# Minibinder substitutions against an EspA/EspE-like domain

The target was an ESX-1 secretion-associated protein from Mycobacteriaceae with an EspA/EspE-like domain: MSVVDAFLSTWARARASFGEGIPQDGGGLDHSARLESLRDEVESATPGSDWTGAGAEGYRDRNARQARALGALADLDRRLAAEVDRSAAVVAAGRRELDAVRQWVLDAAATTPETPAGQQMLWPVISKGAGEVAEIIQRSHSDLAAIAARMRTLGAEYEELGRSAR

The starting design was a 73-residue minibinder: MPKKKKKENVAEELEELREEKVELFSDIDDTPEAMALIFRLAMGSNSSSFMEVAKEFKEKKKKDKKKDKKKDK

Folding the sequences together gives this model.
């Protein structure tokens, strides 16, 4: 197995770990427009201060809580969609960067003689390419881990919203 | 409590839309599970192998002081 073949084997493992799916955005998870429309309806249905009494006050309080919950849920949906968009961008960039490293290595190999001296000249290219693959993986992992932490926080916030919105 | 008006319908829709997300996160206990969710949501597929591969490259860097040994066993 040549040094190029060994590099390509390592590269292929790294590349496969990014998956092959078409990047998607978070729009399918984002109901914020609908939620804000519902909030506007609730606020529009709330009587002004000229309607008084215990019934009016209770109705206004319930509508205010519901309007706040609708707005809060819309905000959570937008934040989640942004994290999904951000993660799709990280994966897409990682794929592009890995593909570029592979091409750079292949171009160098194609112009290098099949002699012992040529193979010695190719070693620094392979070493640098392997280093770049590792760096791309580590940077992508770091970025996705930060996104994952924020998504776990969002999950907890969705739960908390149900407890306070009741 | 039974529904009685469109205000009850708003409350039901609010809860339905929130529950959608609660269910989405229902099995997420740690970072690898959250990573798998990210790949499913962003890429339309589940690639749990990313965490394993990232760990392997990290371990290789720790041992690179003599990333030499290539002698097979």
């Amino acid at each position: 197995m040549s040094v190029v073949d060994a590099f390509l084997s390592t590269w292929a493992r790294a590349r496969a770990s990014f998956g092959e799916g078409i990047p998607q955005d978070g729009g399918g998870l984002d109901h914020s427009a609908r939620l804000e429309s519902l909030r506007d309806e609730v606020e529009s249905a709330t009587p002004g201060s000229d309607w008084t009494g215990a019934g009016a006050e209770g109705y206004r309080d319930r509508n205010a809580r519901q309007a706040r919950a609708l707005g809060a849920l819309a905000d959570l949906d937008r934040r989640l969609a942004a994290e999904v968009d951000r993660s799709a961008a990280v994966v897409a960039a990682g794929r592009r960067e890995l593909d570029a490293v592979r091409q750079w290595v292949l171009d160098a190999a194609a112009t290098t003689p099949e002699t012992p001296a040529g193979q010695q000249m190719l070693w620094p290219v392979i070493s640098k390419g392997a280093g770049e693959v590792a760096e791309i993986i580590q940077r992508s992992h770091s970025d996705l881990a930060a996104i994952a932490a924020r998504m776990r926080t969002l999950g907890a916030e969705y739960e908390e919203l149900g407890r306070s919105a009741r | 409590m039974p529904k009685k008006k469109k205000k009850e319908n708003v409350a039901e829709e609010l809860e339905e839309l929130r529950e959608e997300k609660v269910e989405l996160f229902s099995d997420i206990d740690d970072t690898p599970e959250a990573m798998a969710l990210i790949f499913r949501l962003a890429m339309g597929s589940n690639s749990s192998s990313f965490m394993e591969v990232a760990k392997e490259f990290k371990e290789k860097k720790k041992k690179d002081k003599k990333k030499d040994k290539k002698k097979d066993k």

The site was mostly helical. Binder helix 1 lay along target Leu38, Leu73 and Tyr158, helix 2 against target Val84, Leu144 and Met151, and helix 3 across target Ser17, Ile137 and His141.

All structures and outcomes here were computed, and none was measured. Each mutant was made from, and compared with, the working design, meaning the best one so far.

## L14Y

L14Y was predicted to be neutral. Tyrosine kept the leucine's packing on target Ala69, Leu70 and Leu73 and reached Ala165, while binder Arg18 lost its contacts with target Tyr158 and Leu161. The patch apparently accepted either hydrophobic side chain, and Leu14 stayed.

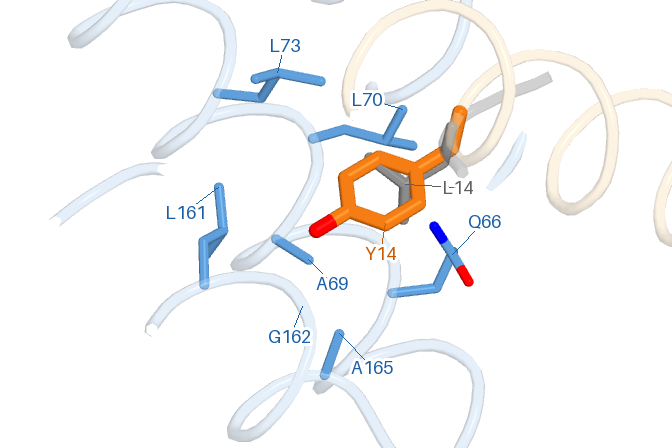
L14Y near target Ala69, Leu70, Leu73 and Ala165, with the old side chain gray, the new one orange and target residues blue. Throughout, dashed lines are the polar contacts of just the one model drawn; a bond that most other predictions lack is treated as absent in the text.

## A42Y

A42Y was expected to hurt. Binder Ala42 had touched target Ala88 and made a backbone-to-backbone hydrogen bond with Gln24. Tyrosine added packing and hydrogen bonds to target Val84 and Ser87, but the Gln24 bond disappeared and binder Leu37 and Leu41 lost their packing. The ring probably kept helix 2 from sitting closely, and the substitution was dropped.

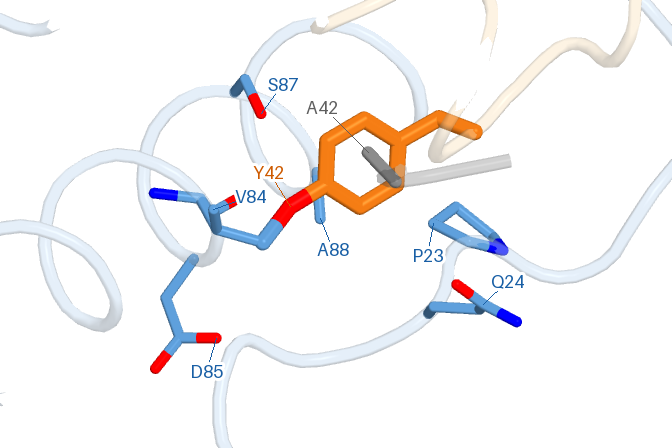
A42Y with target Pro23, Gln24, Val84, Ser87 and Ala88.

## F50L

F50L gave a large predicted loss. Binder Phe50 had spanned two target helices, touching Ser17 and Phe18 on one and Ser140, His141 and Leu144 on the other. Leucine reached only the first, which suggested that it was too small to bridge the gap.

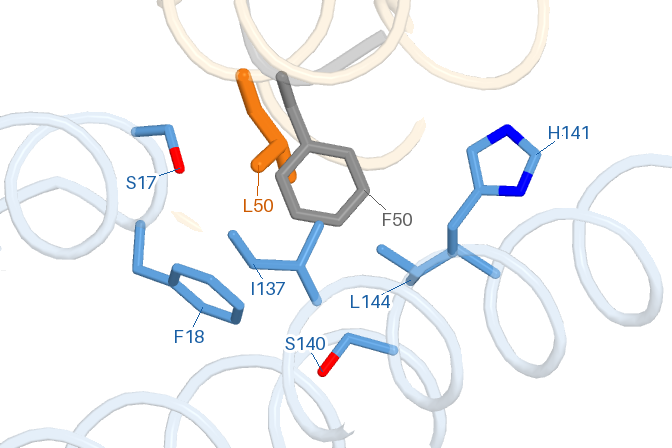
F50L among target Ser17, Phe18, Ser140, His141 and Leu144.

## M35I

M35I was a better predicted binder and became the working design. Methionine had packed on target Leu144 and Ala145, whereas isoleucine touched only Leu144 in this model. Elsewhere, binder Met43 gained target Ala88, binder Val53 gained target Arg13, and binder Lys7 lost target Tyr59. A compact, less flexible side chain may have seated helix 2 better, though the local contacts did not explain the gain.

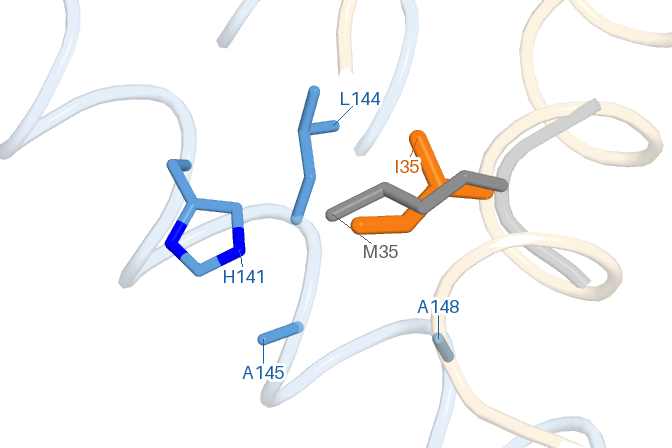
M35I beside target Leu144 and Ala145.

## K60Q

K60Q made no appreciable predicted difference. Binder Lys60 had only grazed target Thr10, and glutamine found no lasting partner. A new salt bridge from binder Glu52 to target Arg13 brought no evident benefit, so the lysine remained.

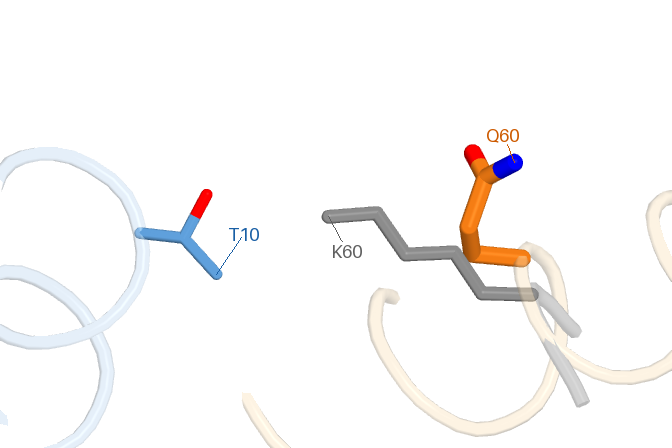
K60Q near target Thr10.

## I35Y

I35Y was predicted to bind far worse. Tyrosine kept the contact with target Leu144 and added packing and hydrogen bonds at His141 and Ala145. However, binder Ile28 and Asp29 came away from target Arg152, and binder Thr31 from target Ala145. A bulky ring seemed to dislodge the start of helix 2 and the preceding loop, where methionine and isoleucine had both fitted.

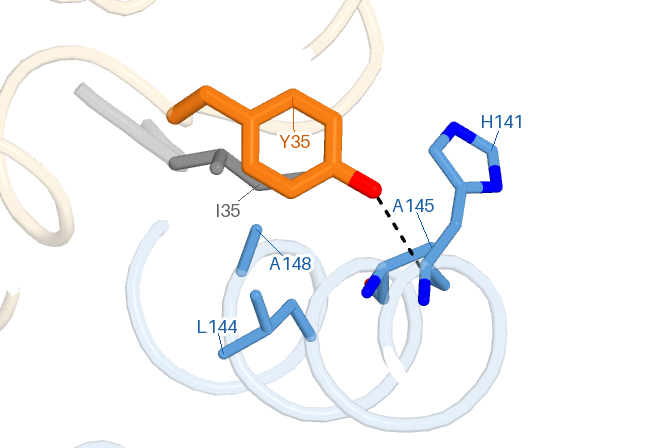
I35Y against target His141, Leu144 and Ala145.

## V10H

The predicted effect of V10H was neutral. Histidine kept the valine's packing on target Leu38 and Val42 but exchanged Gln66 and Leu70 for a hydrogen bond to Glu41. The trade appeared even, and Val10 was retained.

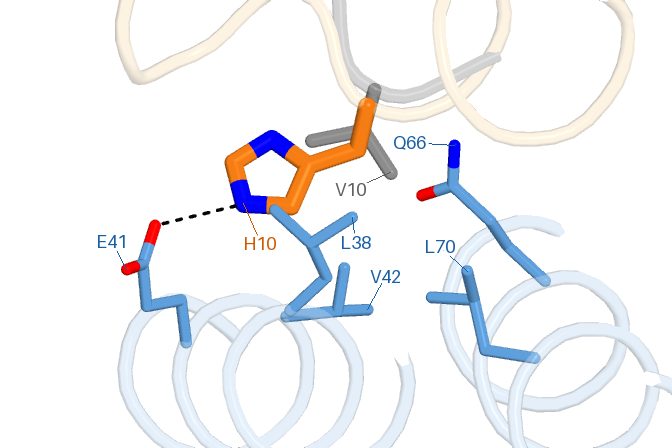
V10H with target Leu38, Glu41, Val42, Gln66 and Leu70.

## K5A

K5A was expected neither to help nor to hurt, and was not kept. Binder Lys5 had placed a positive charge near target Arg34, while alanine made no stable contact. Any repulsion from this loop residue was probably too weak to matter.

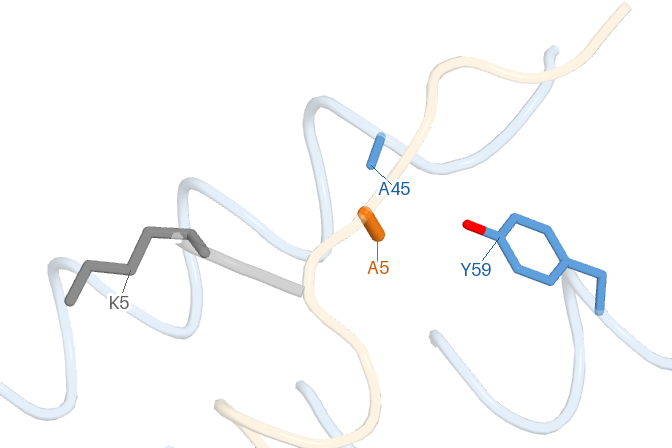
K5A near target Ala45 and Tyr59, with the old binder laid onto the new pose.

## V10P

V10P also left predicted binding about the same. Proline touched only target Val42, giving up Leu38, Gln66 and Leu70. It often disrupts helices but may have been tolerated this near the start of helix 1. Together with V10H, this suggested that binder position 10 was undemanding.

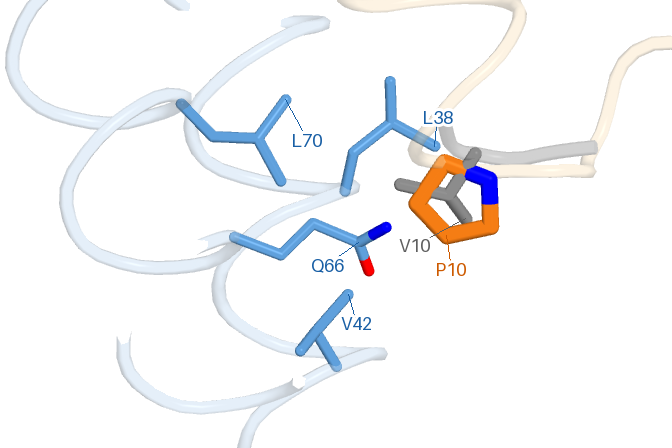
V10P among target Leu38, Val42, Gln66 and Leu70.

## L37R

L37R was predicted to be strongly deleterious. Binder Leu37 had packed on target Met151, whereas arginine held no consistent contact. Binder Asp29 also lost its backbone hydrogen bond to target Arg152, and contacts from binder Met43 and Val53 fell away. A charged group probably suited this nonpolar spot poorly and unsettled the wider interface.

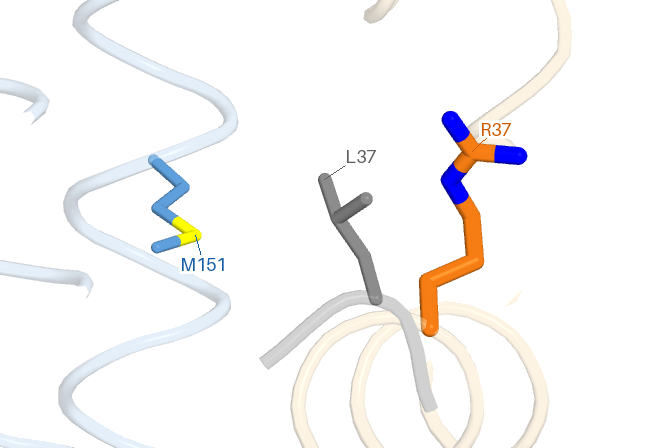
L37R beside target Met151.

## K7I

K7I brought neither a predicted gain nor a loss. Binder Lys7 had brushed target Tyr59 and Gln66, and isoleucine instead brushed Ala45, while binder Lys6 picked up target Glu41. The hydrophobic side chain apparently found little to pack against.

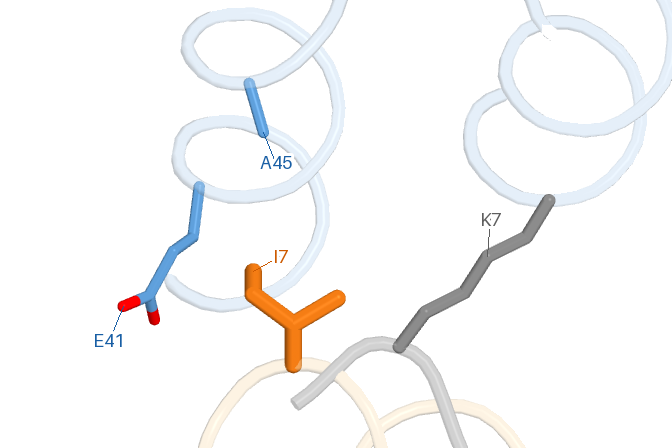
K7I near target Glu41 and Ala45, with the old binder laid onto the new pose.

## K7G

K7G was likewise predicted to be neutral. Glycine retained only a faint contact with target Gln66. Since the side chain could be removed altogether, binder position 7 seemed to contribute little. The working design kept Lys7.

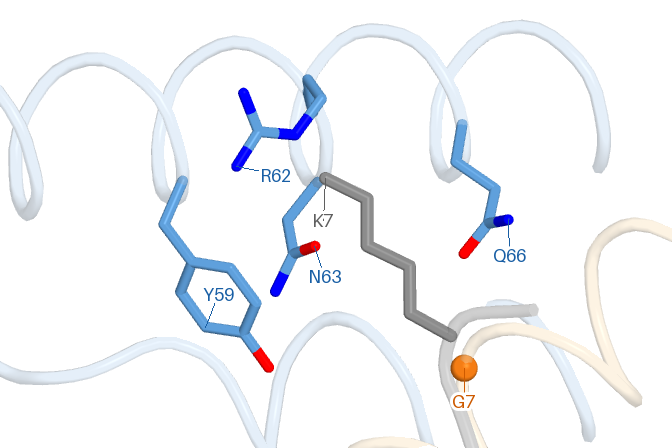
K7G near target Tyr59, Arg62, Asn63 and Gln66.

## A11L

A11L was predicted to bind about as well as the working design and was set aside. Leucine packed on target Gln66, which alanine had scarcely reached, but binder Val10 lost that same contact. One neighbor seemingly just took over from the other.

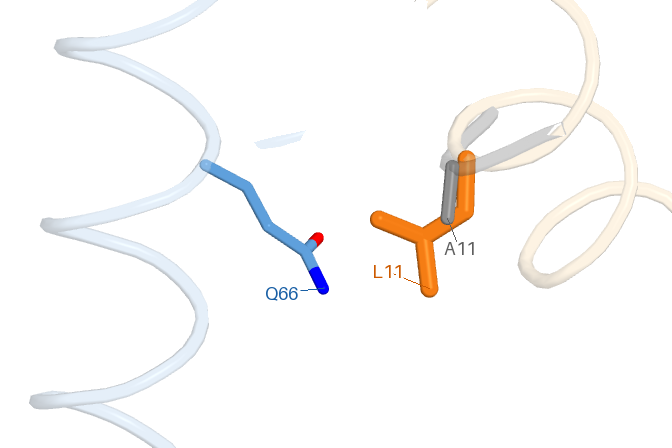
A11L beside target Gln66.

## K21F

K21F was a much poorer predicted binder. Binder Lys21 had packed on target Leu29, Leu80 and Tyr158, with a salt bridge to Asp77 and a hydrogen bond to the Leu29 backbone. The mutant could not be placed reliably, so its contacts were unknown. Phenylalanine can make neither polar interaction, which plausibly accounted for the loss.

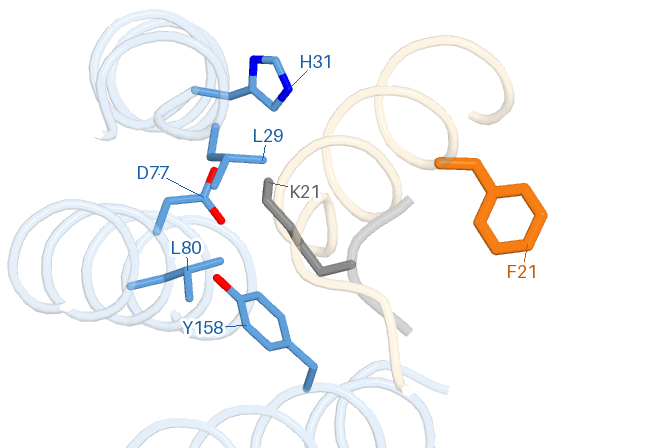
K21F with target Leu29, Asp77, Leu80 and Tyr158, the mutant laid onto the earlier design's pose.

## V53L

V53L gave a predicted gain and joined M35I in the working design. Valine had touched target Arg13 and Ser17, while the longer leucine kept Arg13 and reached Ala14 and Ile137. Binder Ser49 took up target Ser17, and binder Phe50 gained target Ile137. Fuller packing between the two target helices, and leucine's greater preference for helices, may have outweighed contacts lost by binder Phe39 and Met43.

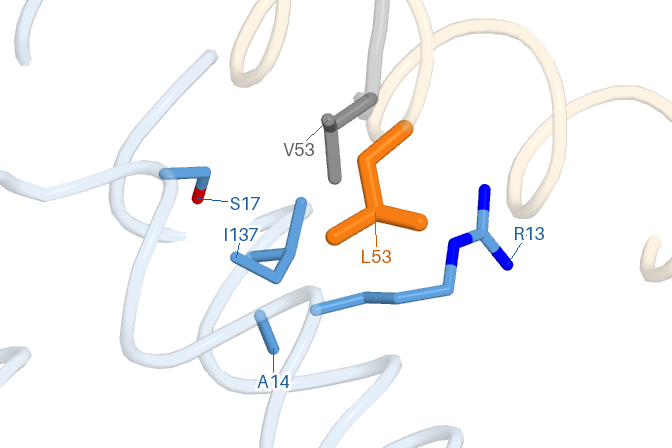
V53L among target Arg13, Ala14, Ser17 and Ile137.

## F50Y

F50Y was expected to hurt substantially. Tyrosine hydrogen-bonded to the backbone of target His141 but lost the phenylalanine's packing on Ile137 and Ser140. With F50L, this pointed to a closely fitted pocket that leucine underfilled and that had little room for an added hydroxyl. Phe50 stayed.

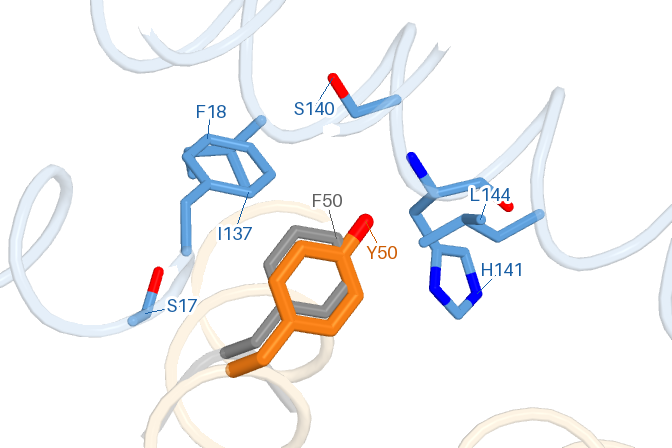
F50Y among target Phe18, Ile137, Ser140, His141 and Leu144.

## R18N

R18N had little predicted effect and was not adopted. Asparagine preserved the arginine's hydrogen bond to the backbone of target Tyr158 and its packing on Leu73 and Leu161, losing only Gly162. The positive charge appeared dispensable.

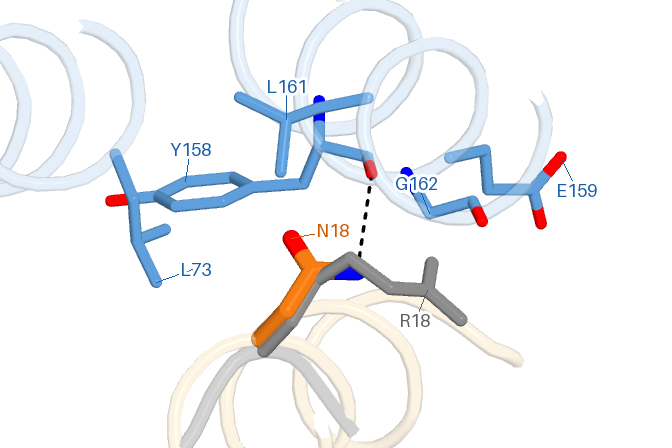
R18N with target Leu73, Tyr158, Leu161 and Gly162.

## R18W

R18W was predicted to be neutral too, so binder Arg18 remained. Tryptophan kept the bond to the target Tyr158 backbone and packed on Leu161 and Gly162. It lost target Leu73, as did binder Leu14, and binder Val22 lost target Glu159. The position seemed to accept hydrogen-bond donors of very different sizes.

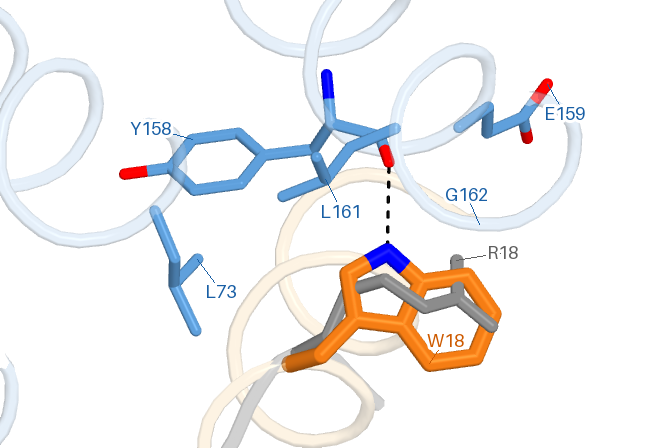
R18W with target Leu73, Tyr158, Glu159, Leu161 and Gly162.

## The resulting design

The best design carried M35I/V53L: MPKKKKKENVAEELEELREEKVELFSDIDDTPEAIALIFRLAMGSNSSSFMELAKEFKEKKKKDKKKDKKKDK

It was predicted to bind far better than the starting design, and its interface was modelled with confidence.

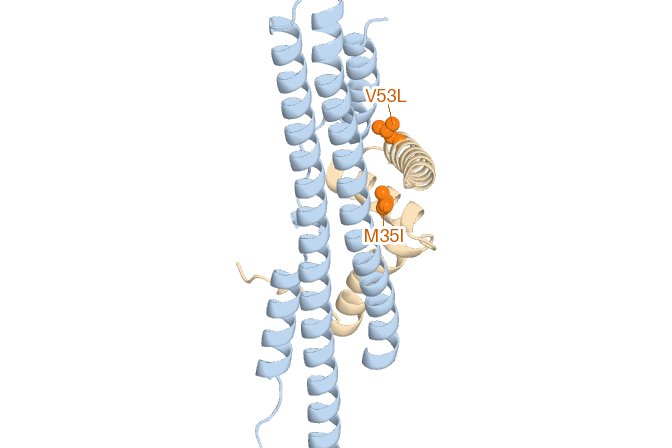
The whole M35I/V53L complex, with the target pale blue, the binder pale orange and the changed side chains as orange spheres.

## What the target wants from a binder

The predictions favored closely fitted hydrophobic side chains on binder helices 2 and 3. These were isoleucine at 35 against target Leu144, leucine at 37 against Met151, phenylalanine at 50 between Phe18 and Leu144, and leucine at 53 reaching Ala14 and Ile137. A small alanine was preferred at binder position 42, where the backbone bonded to target Gln24. On helix 1, they favored lysine at 21, paired with target Asp77.

Binder Phe25, Ile38 and Phe57 also packed extensively but were never varied. Binder positions 5, 7, 10, 11, 14, 18 and 60 tolerated the substitutions tried, without predicted benefit.

The predictions argued against tyrosine at binder positions 35, 42 and 50, leucine at 50, arginine at 37 and phenylalanine at 21. Each of those tyrosines made new hydrogen bonds yet was predicted to bind worse, so preserving the surrounding fit appeared to matter more than adding contacts at one residue.